Student: How does a small helical binder grip a surface where nonpolar side chains lie among arginines and aspartates? The target is a DUF1320 domain-containing protein from Halomonadaceae.

Target sequence: MSYVDQAALVTRFGDDEIRALAPDGNGGIDAGTVQRACDDAAGEIDGRLSAAGIETPMMPVPGAVAAIAADIARYRLYDDQVSDAVKGRYDDAMRFLLGVSRGDIKLGQAATESPSSAGDVQFNTGRRVFPGGGF

Starting minibinder, 67 residues: SPLYSFEEYEKVFELLEKIAKKDPQFLVLYYYLDEAGYLLKEAPDDPEVQKYYNKQMEIAEEELAKQ

Folding the sequences together gives this model.
């Protein structure tokens, strides 16, 4: 089981980036390459957490773990040609996992508050500006 | 409850990223806010996602104000 999938990576980082990192040769994304990166990220997370006595895979998936899985998978797609920015997010993910394994970082609060499957759309317009496009 | 704007989100997210380099308790806030932003992109009109997103923004702003 993986904490992140191709759709999540595309939403988080953009279709152009993921396609550039994992091209299928036909203008699309190589799903096999992306799946391997996602699976490798899950293995890295599970290996570090289980070594610290935490039961894995984590179910339900904490939101923080889904987010770091995305950063790790992205890093692994770059392989040897990673930018300082992408490397920095990977390093932060490693610091996070170390903090969890040491008991310095607590995960349980956010997991219990994460939204489940969607209800119907509700509109709430009290804020002045949604700056367009971002969401 | 009104949604925090994308501009407000980006400002808080960037600040959390900077502070989290020094203080690991802010890594928790950073990653939960990252997830909240992702969920809102996936389901922008879902009221449970909107509520979660606003909650994570409120928590982050409250903790940053203590700095």
């Amino acid at each position: 089981m993986s904490y992140v999938d191709q759709a999540a990576l595309v939403t988080r980082f953009g279709d152009d980036e993921i396609r550039a990192l994992a091209p299928d040769g036909n203008g699309g994304i190589d799903a096999g390459t992306v799946q391997r990166a996602c699976d490798d990220a899950a293995g890295e997370i599970d290996g570090r957490l289980s070594a610290a006595g935490i039961e894995t895979p984590m179910m339900p998936v904490p939101g923080a773990v889904a987010a770091i899985a995305a950063d790790i998978a992205r890093y692994r797609l770059y392989d040897d040609q990673v930018s300082d920015a992408v490397k920095g997010r990977y390093d932060d993910a490693m610091r996070f996992l170390l903090g969890v394994s040491r008991g310095d970082i607590k995960l349980g609060q956010a997991a219990t508050e994460s939204p489940s499957s969607a209800g119907d759309v509700q509109f709430n317009t009290g804020r002045r500006v949604f700056p367009g496009g971002g969401f | 409850s009104p949604l925090y704007s994308f501009e407000e989100y980006e400002k808080v997210f960037e600040l959390l990223e900077k502070i989290a380099k020094k203080d690991p308790q802010f890594l928790v806030l950073y990653y939960y806010l990252d997830e909240a932003g992702y969920l809102l992109k996936e389901a922008p009109d879902d009221p449970e996602v909107q509520k979660y997103y606003n909650k994570q923004m409120e928590i982050a702003e409250e903790e940053l104000a203590k700095q």

Tutor: It has to cover the nonpolar surface while giving nearby charges partners or water. All structures and binding changes here are computed, not measured. Each trial is compared with the parent, the best design so far.

Student: Would L27→D/Y31→F hurt how this binder sticks?

Tutor: Yes, it's predicted to hurt badly, leaving no reliable pose. On the binder's second helix, L27 lies against target R95, F96 and I105. Y31 covers target A64, A67, I68, D92 and F96 and hydrogen-bonds to A93's backbone. Burying aspartate is probably costly, but the lost hydroxyl could also matter.

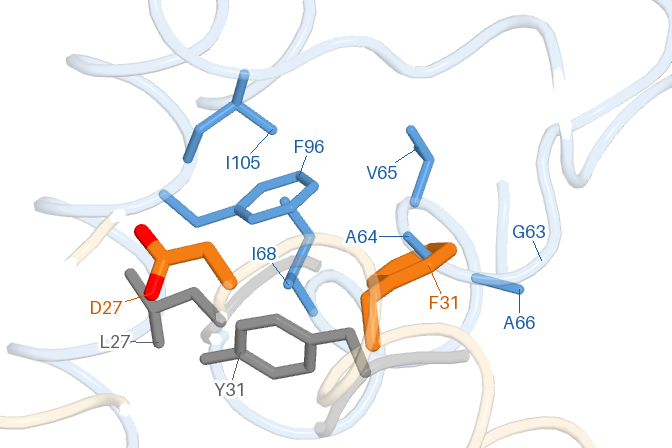
L27→D/Y31→F overlaid on the parent's pose near target A64, F96 and I105, with old side chains gray, new ones orange and target residues blue. Only one of the repeated predictions is pictured each time, with dashes for its possible hydrogen bonds; some don't hold up in repeat predictions, and the text doesn't count them.

Student: True or false: F6→I/D45→N would cost some binding.

Tutor: False; predicted binding is retained. First-helix F6 rests on target P131, G134 and F135, and loop residue D45 grazes target F123. The pose shifts and neither replacement keeps a steady contact, so these contacts seem dispensable.

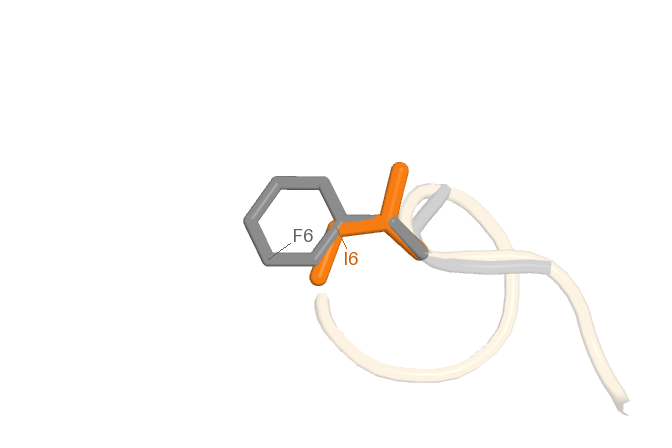
F6→I, with the parent overlaid on the new pose and no target residue close enough to draw.

Student: Characterise the outcome of Y31→V/Y32→V.

Tutor: Greatly impaired binding is predicted. V31 still touches target A64, I68 and F96 but loses A67, D92 and the backbone hydrogen bond. V32 gives up tyrosine's packing on target G63, A64 and A110 and its bond to L107's backbone. Valine may be too short, and it suits helices poorly.

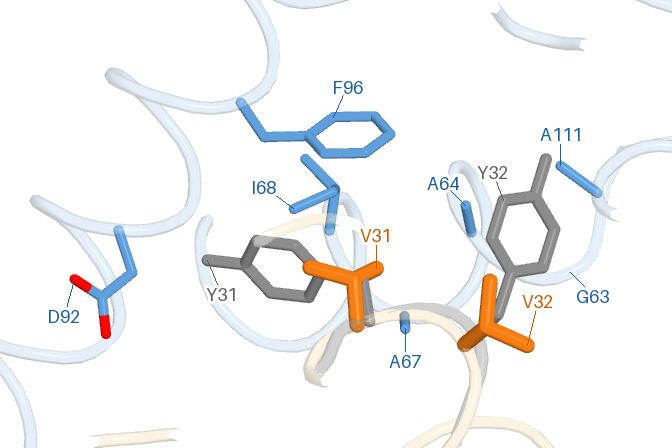
Y31→V/Y32→V near target G63, A64, I68 and F96.

Student: Determine whether binding rises after Y31→L/D34→E.

Tutor: No, it falls sharply in the prediction, with no dependable pose. Binder D34 forms salt bridges with target R12 and R89, close to the like-charged D71. A longer acid might fit badly there, but Y31's ring goes too, so the blame is unresolved.

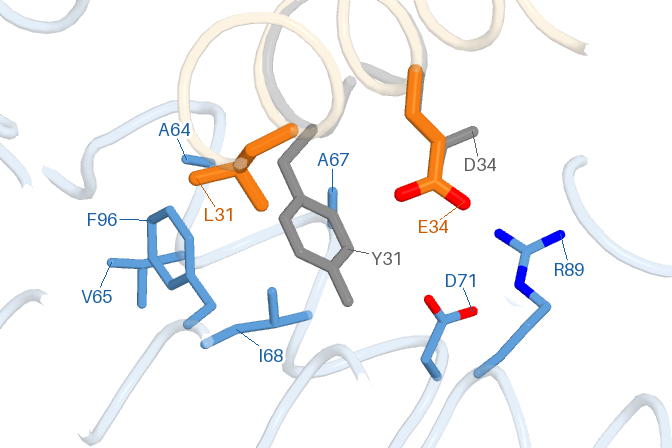
Y31→L/D34→E overlaid on the parent's pose near target I68, D71, R89 and F96.

Student: Can I order D46→E/E48→K without worrying about losing binding?

Tutor: Yes, predicted binding holds steady. Loop position 46 goes from grazing target A118 to packing on V121, while position 48, on the third helix, skims target P115 with either charge. New contacts elsewhere bring no clear benefit.

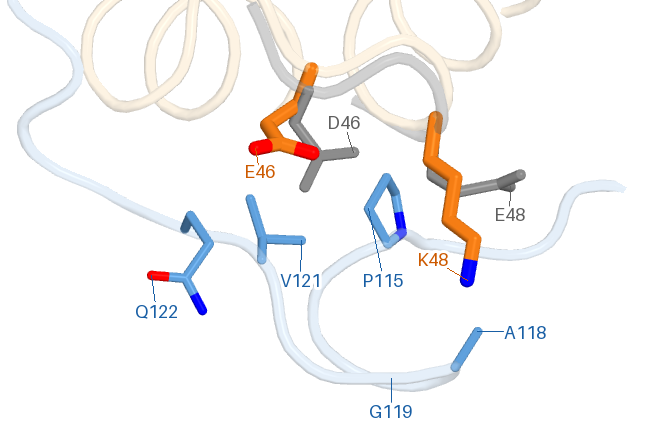
D46→E/E48→K near target P115, A118 and V121.

Student: Should V28→A/Y32→N be considered a gain-of-binding variant?

Tutor: No, it's predicted to be neutral. The pose shifts, position 28 trades target I105 for A110, and N32 hydrogen-bonds to target A64's backbone. The ring at 32 looks replaceable, which casts suspicion on V31 in the double-valine trial.

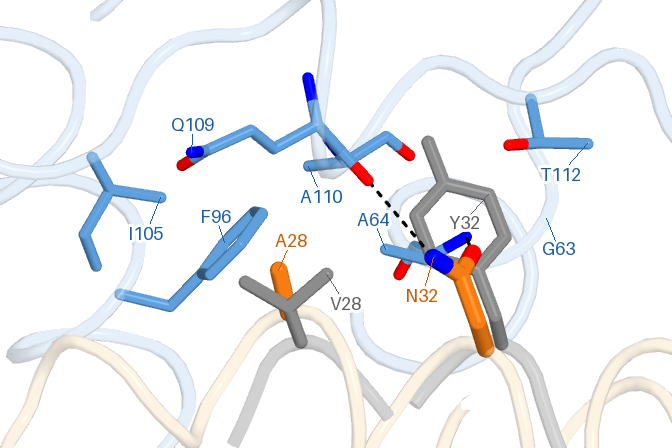
V28→A/Y32→N near target A64, I105 and A110.

Student: Would E8→Q/Y31→E hurt binding?

Tutor: Yes, the predicted loss is large, and no pose is trustworthy. Binder E8 has no steady contact to lose. The likelier cause is a carboxylate replacing the ring against target I68 and F96, with acidic D92 nearby.

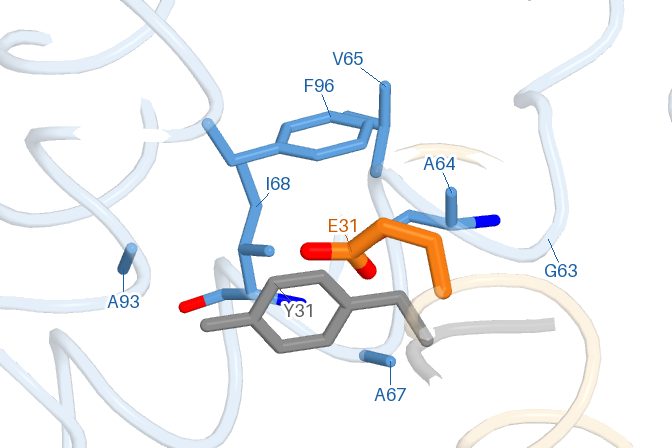
Y31→E overlaid on the parent's pose near target A64, I68 and F96.

Student: True or false: F6→W/Y31→R would cost some binding.

Tutor: True, much is predicted to be lost, along with any clear pose. Position 6 tolerated isoleucine, though tryptophan is bulkier. I infer that the nonpolar patch under Y31 also dislikes positive charge.

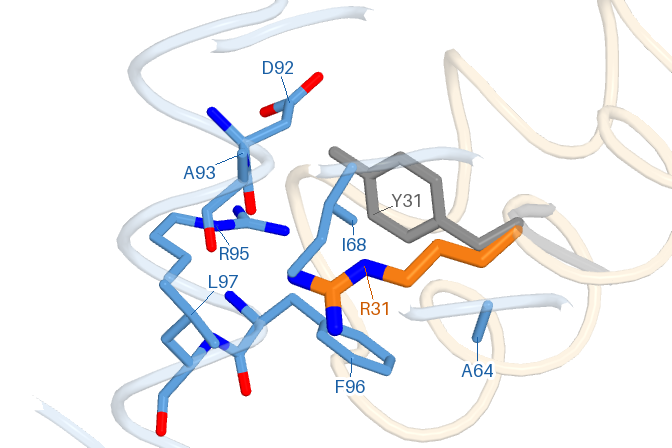
Y31→R overlaid on the parent's pose near target I68, D92 and F96.

Student: Characterise the outcome of Y31→D/E35→L.

Tutor: Severely impaired binding, computationally, with no credible pose. Position 31 again carries a charge, and leucine cannot keep binder E35's salt bridge to target R12. Either could be responsible.

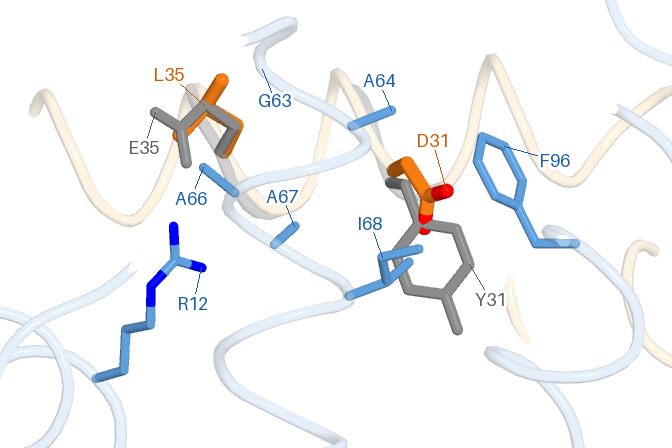
Y31→D/E35→L overlaid on the parent's pose near target R12, G63, I68 and F96.

Student: Determine whether binding rises after Y38→E/L39→A.

Tutor: No, it's predicted to fall steeply, leaving the pose uncertain. Farther along the second helix, Y38 lies across target A8, T11 and R12, and L39 meets target P115. Glutamate could pair with R12, but that apparently cannot replace the packing this pair provides.

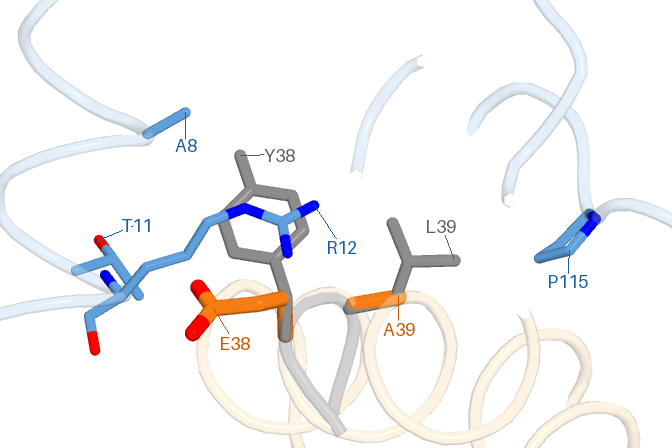
Y38→E/L39→A overlaid on the parent's pose near target A8, T11, R12 and P115.

Student: Can I order S1→H/P2→W without losing binding?

Tutor: Yes, it's expected to hold. These terminal residues make no steady target contact before or after. The pose shifts and binder K41 leaves target F135, at no evident cost.

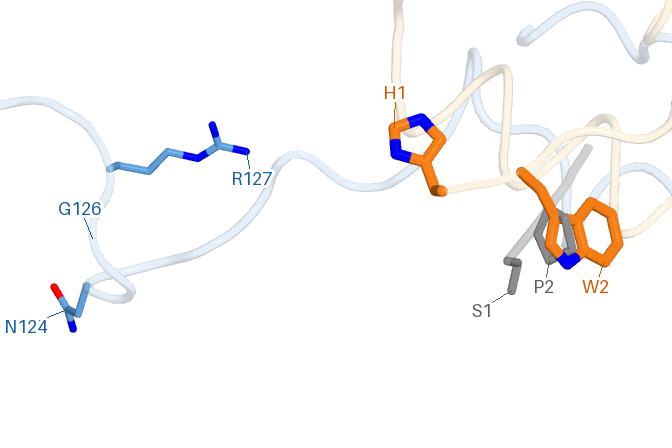
S1→H/P2→W near target N124, G126 and R127.

Student: Should K41→R/E42→Q be considered a gain-of-binding variant?

Tutor: No, it loses predicted binding. Late in the second helix, K41 and E42 both pack on target T11 and hydrogen-bond to it, K41 through T11's backbone. In the shifted pose, R41 only brushes T11 and R12, and Q42 has no steady partner. Even conservative substitutions can spoil hydrogen-bond geometry.

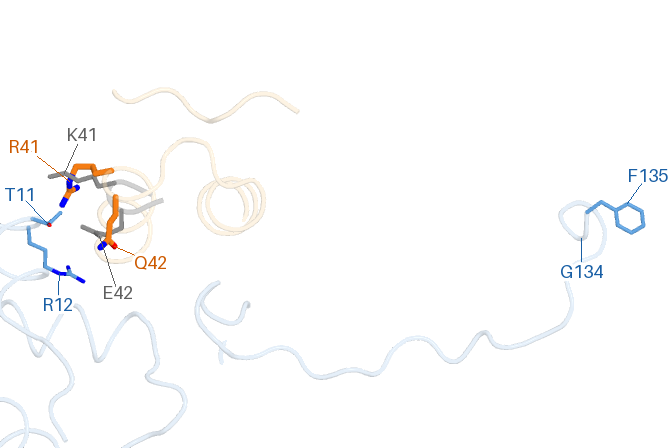
K41→R/E42→Q near target T11, R12 and F135.

Student: Would S1→M/L27→K hurt binding?

Tutor: Yes, it's predicted to hurt greatly, and no convincing pose remains. Position 1 has no steady contact, so lysine is the suspect. It would bring a charge against target F96 and I105, beside the positive R95.

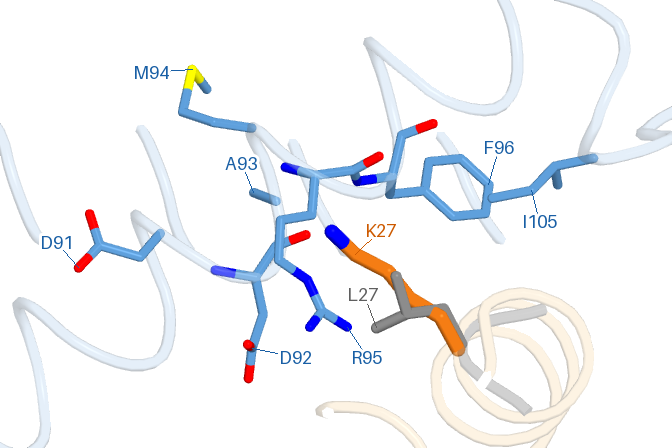
L27→K overlaid on the parent's pose near target R95, F96 and I105.

Student: True or false: E8→D/K21→P would cost some binding.

Tutor: True, the prediction shows a loss. Position 8 stays out of contact. K21, on the first helix, forms a salt bridge with target D92, whereas P21 merely grazes R95 in a shifted pose. Proline may also distort the helix.

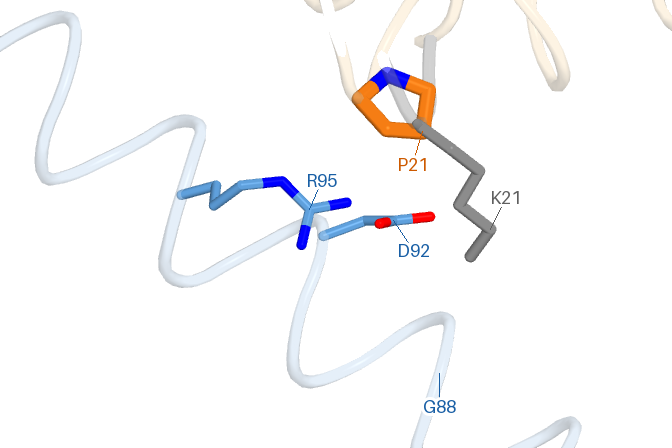
K21→P near target G88, D92 and R95.

Student: Characterise the outcome of S1→G/L27→V.

Tutor: Impaired binding is predicted, though less so than with a charge at 27. Position 1 remains unengaged, and V27 keeps target F96 but loses R95 and I105. The pose shifts, and new hydrogen bonds elsewhere don't compensate. Leucine's reach seems to matter.

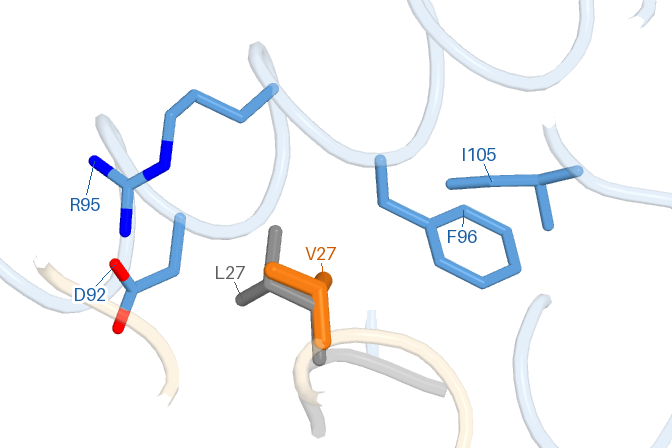
L27→V near target R95, F96 and I105.

Student: Determine whether binding rises after P24→L/E61→I.

Tutor: Yes, predicted binding rises, and this becomes the parent. Early in the second helix, L24 packs on target I105, which proline only skimmed. Position 61, on the third helix, has no steady contact either way. The pose shifts, with binder K21 and L27 packing on target D92 and binder Y30 hydrogen-bonding to target R89. L24 is the plausible cause, but it isn't tested alone.

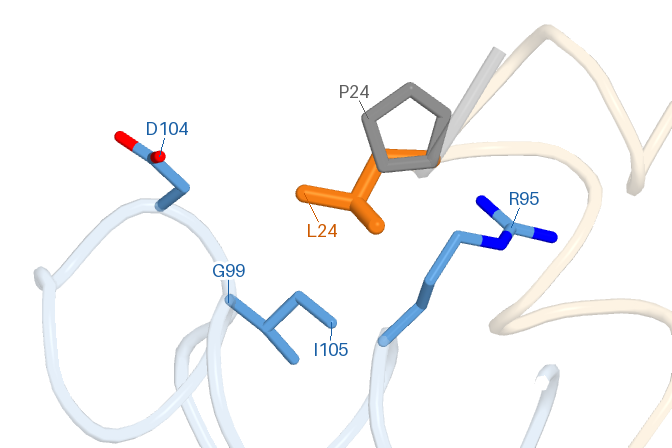
P24→L near target R95, D104 and I105.

Student: Can I order Y31→L/D46→S without losing binding?

Tutor: Yes, binding is predicted to improve, so both substitutions carry forward. In this parent, Y31 hydrogen-bonds to target D71 and the backbones of R89 and A93. L31 loses those bonds in a shifted pose but keeps packing on target A64, A67, I68 and F96. Position 46 has no steady contact before or after.

The contacts don't fully explain the gain; perhaps leucine fills the patch without burying a hydroxyl. This also points to D34→E as the trouble in the earlier leucine trial, although the parent differs.

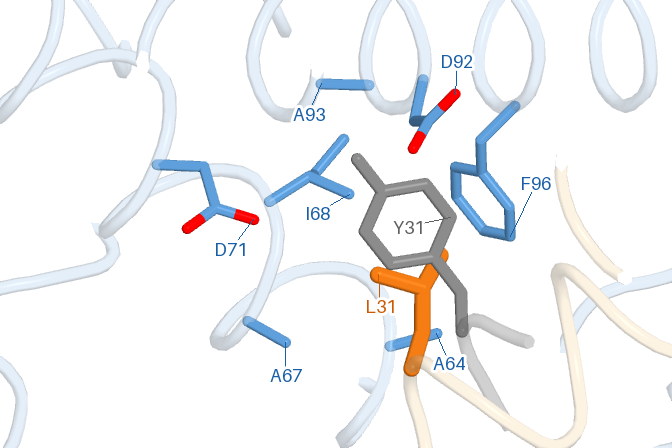
Y31→L near target A64, A67, I68 and F96.

Student: Should Q25→R/I59→L be considered a gain-of-binding variant?

Tutor: No, it loses a great deal of predicted binding. Position 25, on the second helix, has no steady contact either way, and third-helix I59 gives up only a faint touch on target P131 and G132. The pose shifts and binder K21 stops packing on target D92, but these changes hardly explain so large a drop.

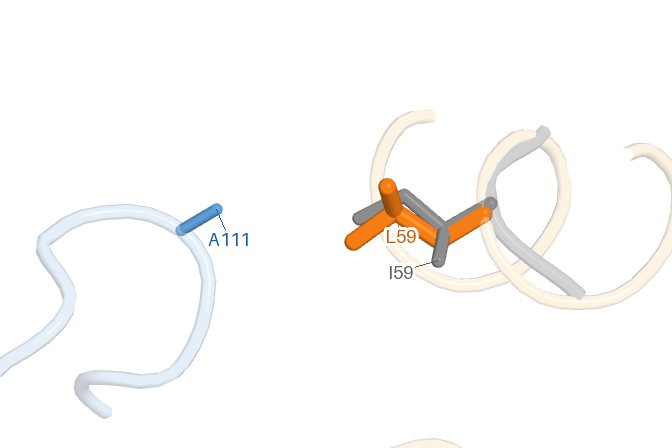
I59→L near target A111, with the parent overlaid on the new pose.

Student: Which design is best overall?

Tutor: The one carrying P24→L/Y31→L/D46→S/E61→I. It is predicted to bind far better than the start, with a confidently modelled interface.

Final sequence: SPLYSFEEYEKVFELLEKIAKKDLQFLVLYLYLDEAGYLLKEAPDSPEVQKYYNKQMEIAIEELAKQ

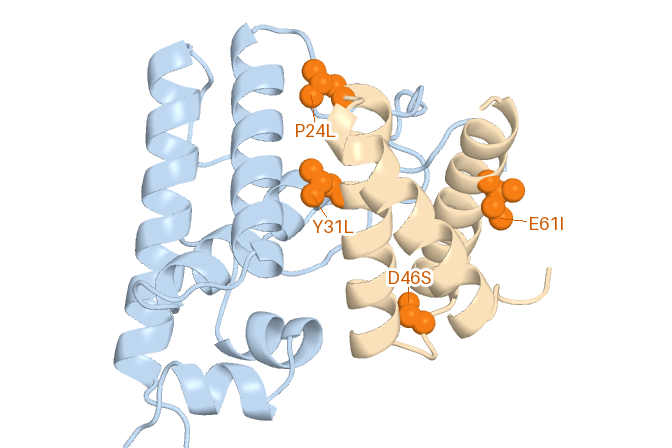
The final complex, with the target pale blue, the binder pale orange and side chains that differ from the start as orange spheres.

Student: What does this target want from a binder?

Tutor: The predictions favor a helix with a nonpolar centre and polar partners around it. Binder L27 and L31 cover the target patch around A64, A67, I68 and F96, with V28 reaching I105. Leucine at 24 also accompanies a gain. Around that centre, they favor keeping D34 against target R12 and R89, E35 against R12, Y38 across A8, T11 and R12, K41 and E42 on T11, and K21 paired with D92.

They disfavor charge or valine at binder positions 27 and 31, proline at 21, and probably a longer acid at 34. Q25 and I59 are safer left alone, while positions 1, 2, 6, 45, 46 and 48 look tolerant. Because the substitutions come in pairs, each single-position preference remains an inference.